The target was a GIY-YIG domain-containing protein from Gammaproteobacteria.

Target sequence: MTEPVIWQLYMVQTAAGALYTGITLDVIRRFRQHQQGTGAKALRGKGPLSLQYSSVVGSRAAASRLEYQVKQLTRGKKLQIIASQPASLADWLTQNG

Starting nanobody, numbered sequentially along its chain: DVQLVESGGGLVQPGGSLRLSCAASGFTSGILVMGWFRQAPGKEREFIGAIMWDSGSTFYAVSEKGRFTISRDNSKNTLYLQMNSLRPEDTAVYYCAALAQSRVTRVLYRYWGQGTLVTVSS

Co-folded model of the target and the binder:
């Protein structure tokens, strides 16, 4: 029996302090790609990088919707996500987004 | 070096109130957010609420029902948690946490206190 496909959302901080949001099936592997310069173009040369938040979401559509919502947030709101480490980002965004 | 020291825990009757404090020291710059978590026996650590250190703006866990209030005193670098209408289910170790930005690497870094035990028992 294969495991269900579960999309995750994550947030990475660059050396300059900028916050990058992404979605992936494997946060650890994707973060490693970013660290090695083989990931997102926006993160190349921006190290050292730091993984600040991750959570499981579910379907790709749900993860894409959450990614769009998080990218619209102010830096202060993104820091609130990082500080609170919500298990359900969707619920958090409904209350605070 | 950064230290967070909680105090104010103890034994309290159901319906009672308790105020926790968290003194922060050793920060040379960069506290962005301070907040409270708790961990009840056999449960995962859960977020209660936090305060944006500059603005004083507070935010709370989705599950929080309004019995707890977070405040700060910037002059003392101290975070508070006022807990009212306490119930046996609130029995847990309460942890102070800070999210700060490193001056050297500019990475966000989380610091934890050692925790203070709150027991709500009839």
């Amino acid at each position: 029996m294969t495991e269900p496909v579960i999309w995750q959302l994550y947030m990475v901080q660059t050396a300059a302090g900028a916050l990058y949001t992404g979605i992936t099936l494997d946060v650890i592997r994707r973060f490693r790609q970013h660290q090695q310069g083989t990931g997102a173009k926006a993160l190349r040369g921006k190290g050292p990088l730091s993984l600040q938040y991750s959570s499981v979401v579910g379907s790709r559509a749900a993860a894409s919707r959450l990614e769009y919502q998080v990218k619209q947030l102010t830096r202060g709101k993104k820091l609130q996500i990082i500080a609170s480490q919500p298990a359900s980002l969707a619920d958090w965004l409904t209350q605070n987004g | 070096d950064v230290q967070l020291v909680e105090s104010g825990g103890g034994l309290v009757q159901p319906g009672g109130s308790l105020r926790l404090s968290c003194a922060a020291s050793g920060f040379t710059s960069g506290i962005l957010v301070m907040g409270w978590f708790r961990q009840a026996p056999g449960k995962e650590r859960e977020f209660i609420g936090a305060i944006m250190w500059d603005s004083g703006s507070t935010f709370y866990a989705v599950s929080e029902k309004g019995r707890f209030t977070i405040s700060r005193d910037n002059s003392k670098n101290t975070l508070y948690l006022q807990m009212n209408s306490l119930r046996p289910e609130d029995t847990a170790v309460y942890y102070c946490a800070a999210l700060a930005q490193s001056r050297v690497t500019r990475v966000l870094y989380r610091y934890w206190g050692q925790g203070t035990l709150v027991t709500v028992s009839s």

The structures and binding changes that follow were all computed predictions, not laboratory measurements.

## Design 1: F59→S

We begin in the binder's CDR2 loop, where F59 lay against target Q80. The F59→S variant was predicted to be a weaker binder than the parent sequence, meaning the best design so far, here the starting one. It had no reliable pose, but serine probably offered too little surface to replace the ring.

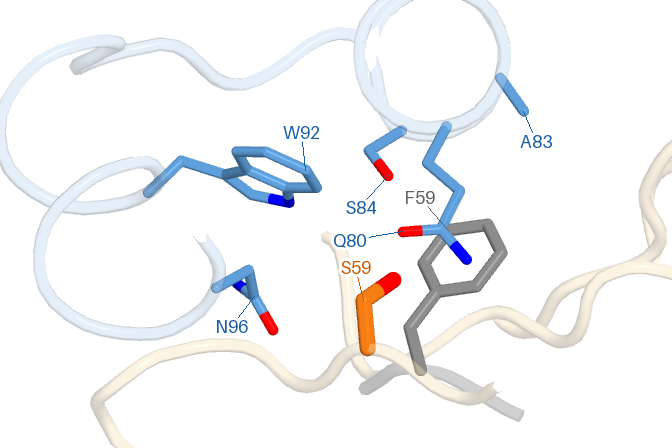
Here is F59→S, with the old side chain gray, the new one orange, and target residues including Q80 and W92 blue. In every panel, a dashed line is a polar contact in that particular model; the text counts only contacts that most of the models share.

## Design 2: L32→W/R106→S/L108→Y

Binder L32 touched target L79, and R106 touched A15. Binder L108 contacted target Q13, Q52 and I82, its backbone hydrogen-bonding to both glutamines. The L32→W/R106→S/L108→Y variant was expected to bind far worse. Its placement was uncertain; the larger rings may have crowded the interface, but no single mutation could be blamed.

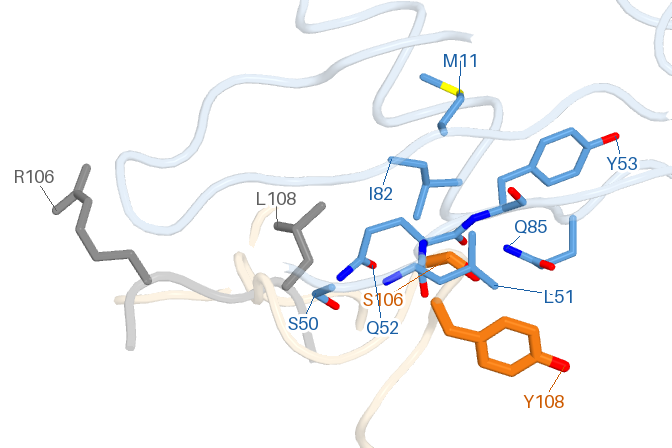
R106→S/L108→Y is laid onto the earlier pose, near target S50, Q52 and I82.

## Design 3: F59→L

F59→L exchanged the ring beside target Q80 for a branched hydrocarbon. The variant lost a great deal of predicted affinity. No dependable pose emerged, but hydrophobicity alone was apparently not enough here.

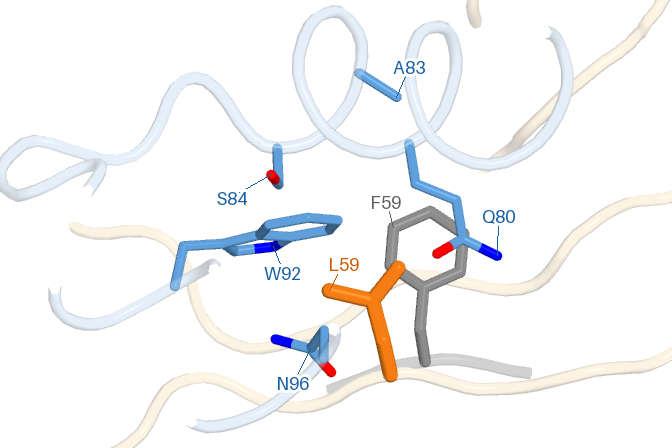
F59→L appears with target Q80, A83 and W92.

## Design 4: F59→S/L108→Q

F59→S/L108→Q put polar groups where the binder had met target Q80 and, separately, Q13, Q52 and I82. This was a far weaker binder than the parent sequence in the prediction. It could not be placed confidently, but the drop exceeded that of F59→S alone, suggesting that the leucine mattered too.

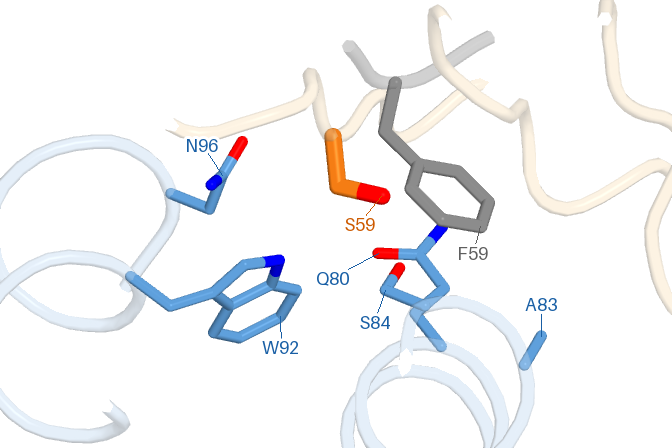
We see F59→S near target Q80, S84 and N96.

## Design 5: F59→Y/L108→Q/R110→V

F59→Y/L108→Q/R110→V changed those same two binder positions, plus an arginine that hydrogen-bonded to the backbone of target I82. Modelled binding was far worse. Without a trustworthy pose, contacts could not tell us which mutation hurt.

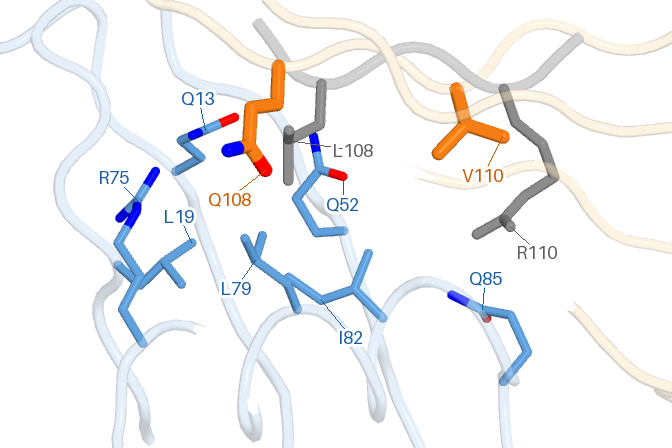
L108→Q/R110→V is shown with target Q13, Q52 and I82.

## Design 6: F59→E

F59→E replaced the ring against target Q80 with a negative charge. Predicted affinity fell sharply, and the pose was unresolved. With serine, leucine and glutamate all falling short, this spot seemed to favor phenylalanine's broad, flat face.

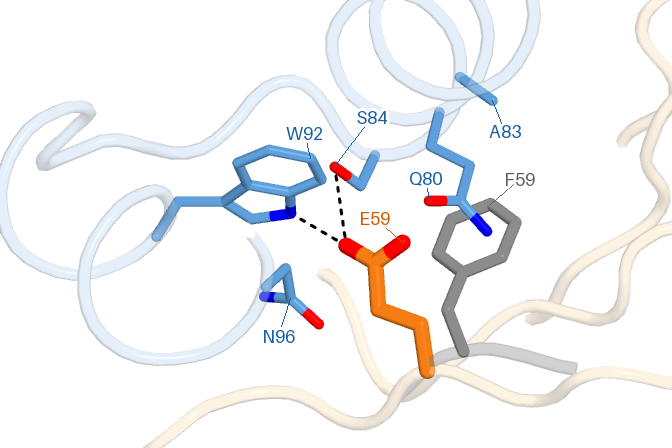
F59→E appears beside target Q80, W92 and N96.

## Design 7: R106→K/R110→M

In the binder's CDR3, R106 rested on target A15, and R110 bonded to the backbone of target I82. The R106→K/R110→M variant was predicted to be a far stronger binder, and it became the parent sequence. The K106 backbone hydrogen-bonded to target Q13, M110 settled against target A83, and binder F37 reached target S84. The loop may have seated better, though this design alone could not separate the mutations.

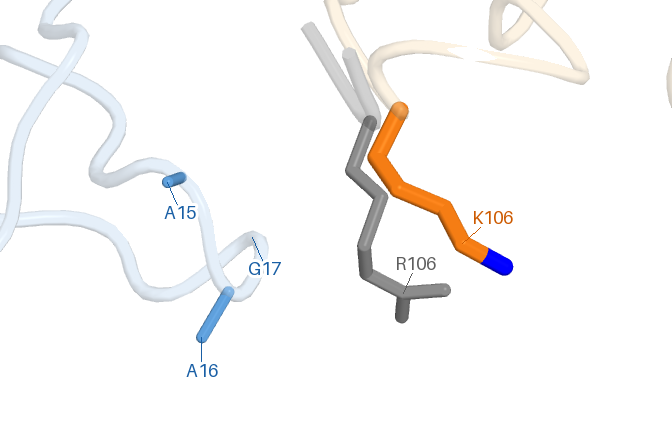
Here is R106→K beside target A15, A16 and G17.

## Design 8: M52→G/K106→E

Binder M52 now lay across target G76 and Q80, while K106 held its backbone bond to Q13. The M52→G/K106→E variant was expected to bind far worse. No clear pose emerged, so the missing methionine side chain and the reversed charge both remained plausible causes.

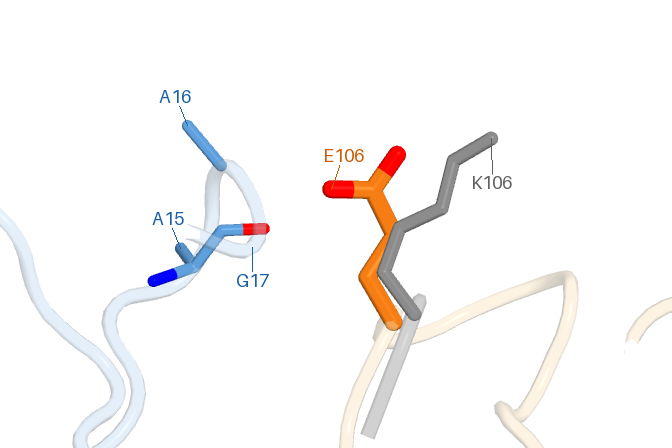
K106→E is shown near target A15, A16 and G17.

## Design 9: M52→N/V107→L

M52→N/V107→L altered that methionine along with a binder valine that only grazed target Q13, S50 and Q52. The variant suffered a large loss of computed affinity. N52 scarcely reached target Q80, and L107 merely brushed Q13, T14 and S50. A short, polar asparagine probably could not cover what methionine had, though the leucine may have contributed.

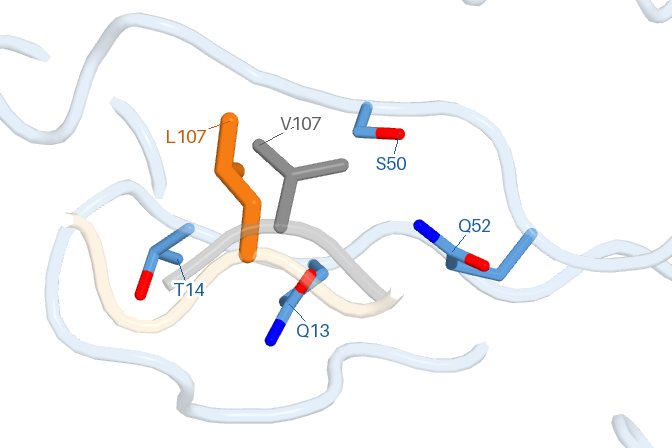
We see V107→L with target Q13, T14, S50 and Q52.

## Design 10: L99→M

Binder L99, in CDR3, sat against target I82 and A83. The L99→M variant was a weaker predicted binder than the parent sequence. Methionine touched target L79 and A83 instead, while binder L32 lost L79, F37 lost S84, and L108 lost its backbone bond to Q52. The longer side chain may have unsettled its neighbors.

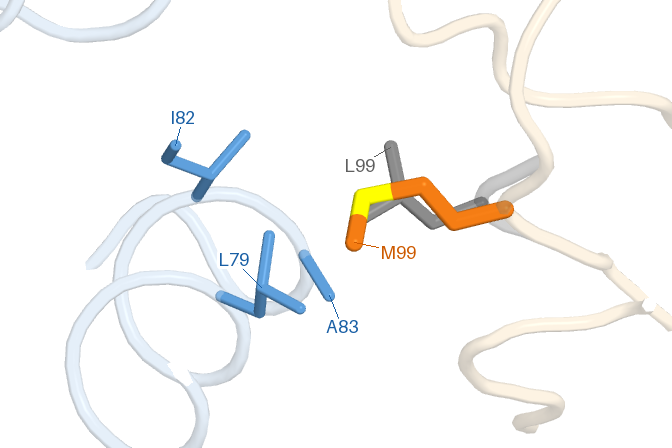
L99→M appears with target L79, I82 and A83.

## Design 11: M110→R

M110→R restored arginine where methionine touched target A83. Predicted binding was about equal, so the parent sequence kept M110. The arginine found no lasting contact, and the pose shifted. Binder F59 gained target A83, V62 traded Q95 for W92, and the A61 backbone bonded to Q95, while binder L32 and F37 let go of L79 and S84. Since this variant differed from the start only by R106→K, that mutation seemed sufficient for the earlier gain.

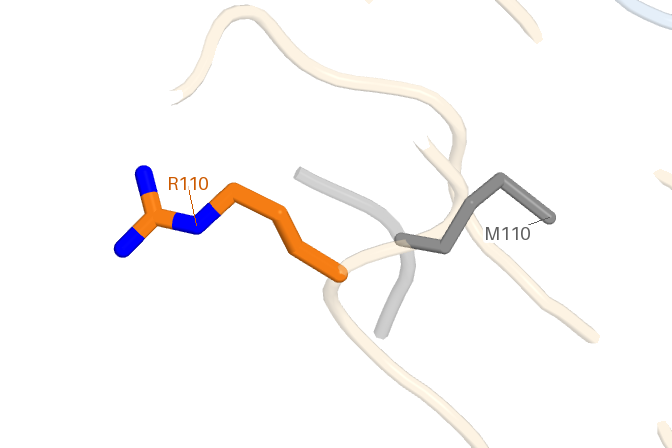
M110→R is shown with the old binder laid onto the new pose and no target residue close enough to draw.

## Design 12: V33→I/F59→H/V107→I

Binder V33 touched target A83, F59 met Q80, and V107 skimmed Q13, S50 and Q52. The V33→I/F59→H/V107→I variant lost much of its predicted affinity and had no reliable placement. A smaller, more polar ring at 59 was a reasonable suspect, but the isoleucines could not be cleared.

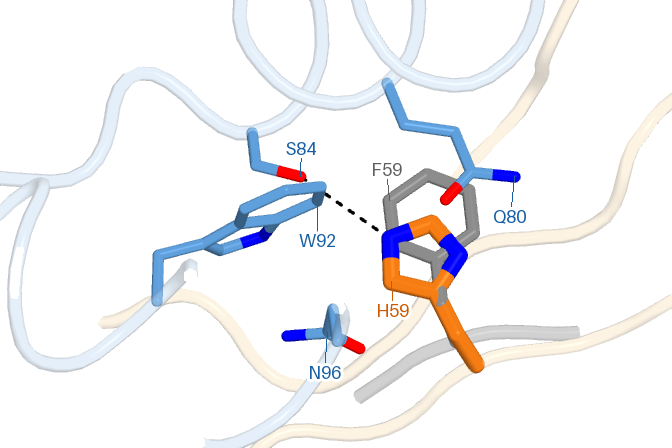
Here is F59→H near target Q80, S84 and W92.

## Design 13: Y109→E

Binder Y109, in CDR3, made no consistent contact with the target. The Y109→E variant was predicted to be a stronger binder and became the parent sequence. Glutamate found no regular partner either, so the contacts did not explain the gain.

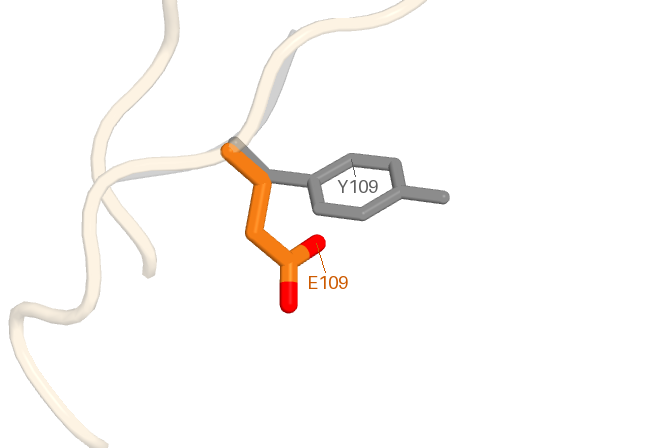
Y109→E appears with no target residue near enough to draw.

## Design 14: V33→L/Q101→E/K106→R

Binder V33 rested on target A83, Q101 grazed Q13, and the K106 backbone bonded to Q13. The V33→L/Q101→E/K106→R variant was expected to bind better, and all three mutations were carried forward. L33 spanned target L79 and A83, E101 formed a salt bridge with target R75, and R106 kept the backbone bond. Binder F37 lost target S84, and L99 lost I82 and A83. The charge pair and wider hydrophobic contact plausibly outweighed those losses, although neither was tested alone.

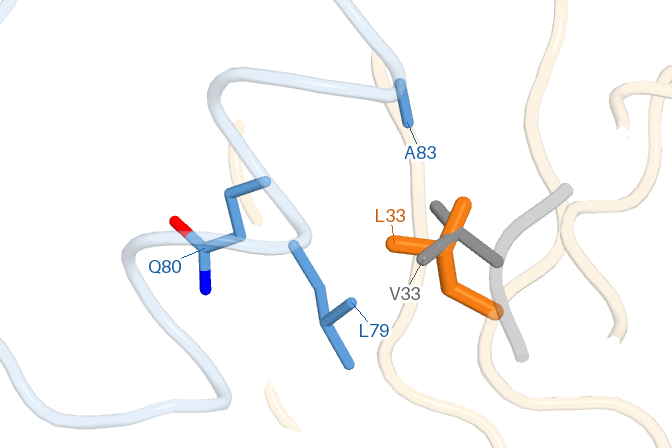
We see V33→L with target L79, Q80 and A83.

## Design 15: M34→Q/M52→N/M110→R

Binder M34 had no persistent target contact, M52 covered G76 and Q80, and M110 touched A83. With M34→Q/M52→N/M110→R, computed affinity dropped steeply. N52 hardly met target Q80, and R110 lay against target Q85. Binder L33, F37 and L99 picked up target Q80, S84 and I82, respectively. Lost packing at 52 again seemed a likely cause, though Q34 might also have disturbed the nanobody's core.

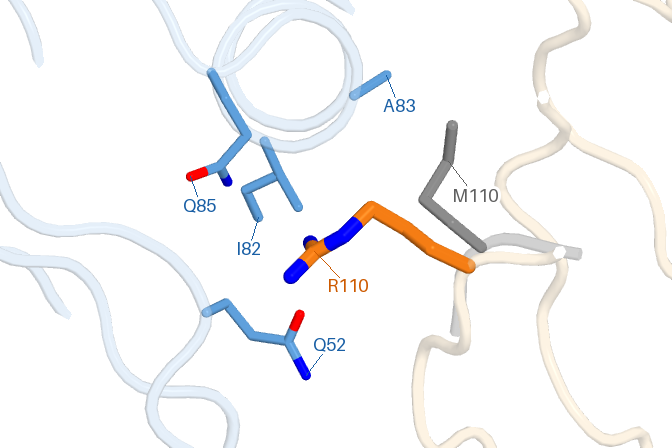
M110→R is shown near target I82, A83 and Q85.

## Design 16: M52→D/D54→S

M52→D/D54→S changed the methionine over target G76 and Q80, and a CDR2 aspartate with no stable target partner. The variant was modelled as a far weaker binder than the parent sequence. Neither new residue held a contact, although binder L99 regained target I82 and A83. Aspartate was probably too short and too costly to strip of water.

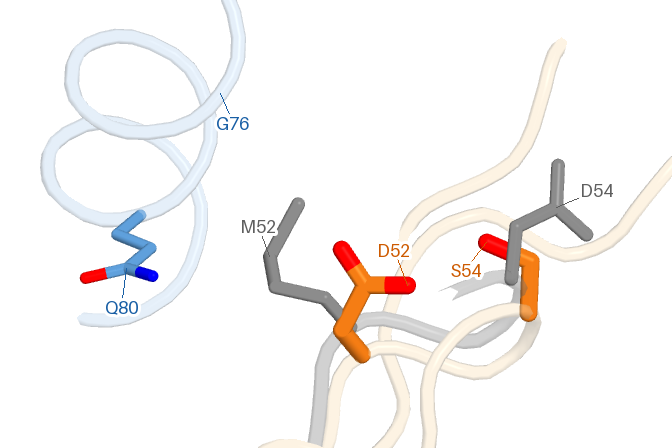
M52→D/D54→S appears with target G76 and Q80.

## Design 17: V107→Y/L108→F

Binder V107 now touched target S50, while L108 contacted Q13, Q52 and L79. The V107→Y/L108→F variant was predicted to bind far worse. Yet Y107 kept S50 and reached target P48 and L49, hydrogen-bonding to their backbones, while F108 retained leucine's contacts and added target L19. The contacts did not explain the loss; perhaps the bulky rings strained the loop.

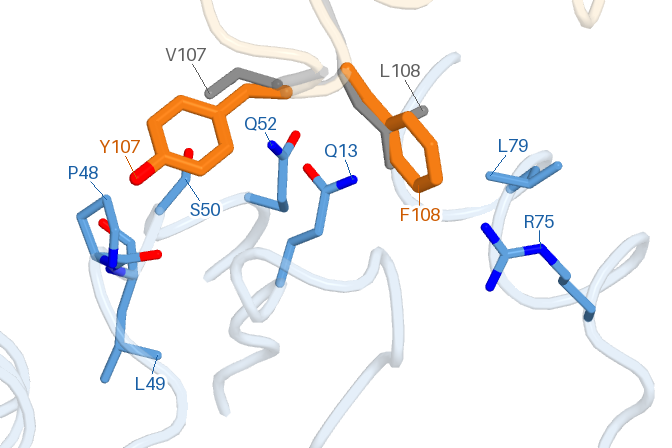
Here is V107→Y/L108→F with target Q13, P48, L49, S50 and Q52.

## Design 18: L32→I/M52→Q

Binder L32 leaned on target L79, and M52 on G76 and Q80. The L32→I/M52→Q variant lost substantially in predicted affinity. The isoleucine only brushed L79, and the glutamine only brushed Q80. Similar size apparently could not make up for altered branching or polarity, though the two effects were not separated.

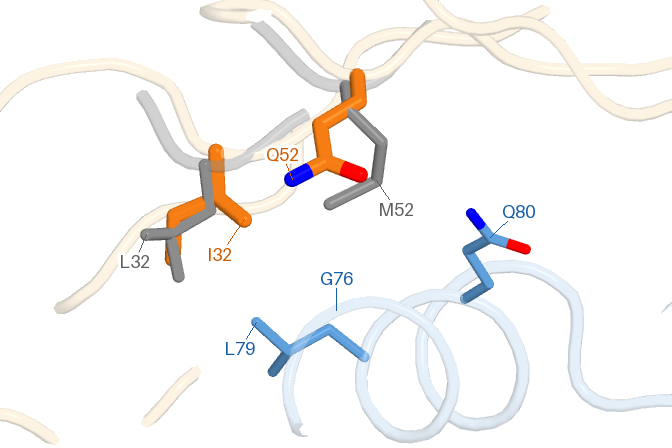
L32→I/M52→Q is shown with target G76, L79 and Q80.

## What the predictions favored

The best overall was design 14, predicted to bind far better than the start. It carried V33→L/Q101→E/Y109→E/R110→M, with position 106 back at arginine.

Final sequence: DVQLVESGGGLVQPGGSLRLSCAASGFTSGILLMGWFRQAPGKEREFIGAIMWDSGSTFYAVSEKGRFTISRDNSKNTLYLQMNSLRPEDTAVYYCAALAESRVTRVLEMYWGQGTLVTVSS

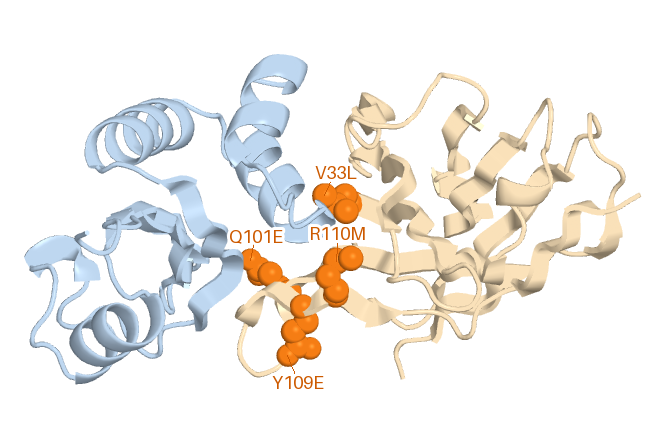
The final complex shows the target pale blue, the binder pale orange, and side chains differing from the start as orange spheres.

So what did this target want? The predictions favored hydrophobic side chains along its helix from G76 to S84: binder L32, L33 and L99 on L79, M52 and F59 on Q80, L33 and M110 on A83, and F47 on S84. Binder V62 added a contact with target Q95. In CDR3, they favored backbone bonds from 106 and 108 to target Q13 and from 108 to Q52, a glutamate at 101 facing target R75, and another at 109 for reasons unseen. Lysine and arginine both appeared at 106 in improved designs, and 110 could accept methionine or arginine.

They argued against replacing F59 or L99 and, from combined mutations, against small or polar residues at binder position 52, glutamine at 108, and aromatic bulk at 107 and 108, even when that bulk added contacts.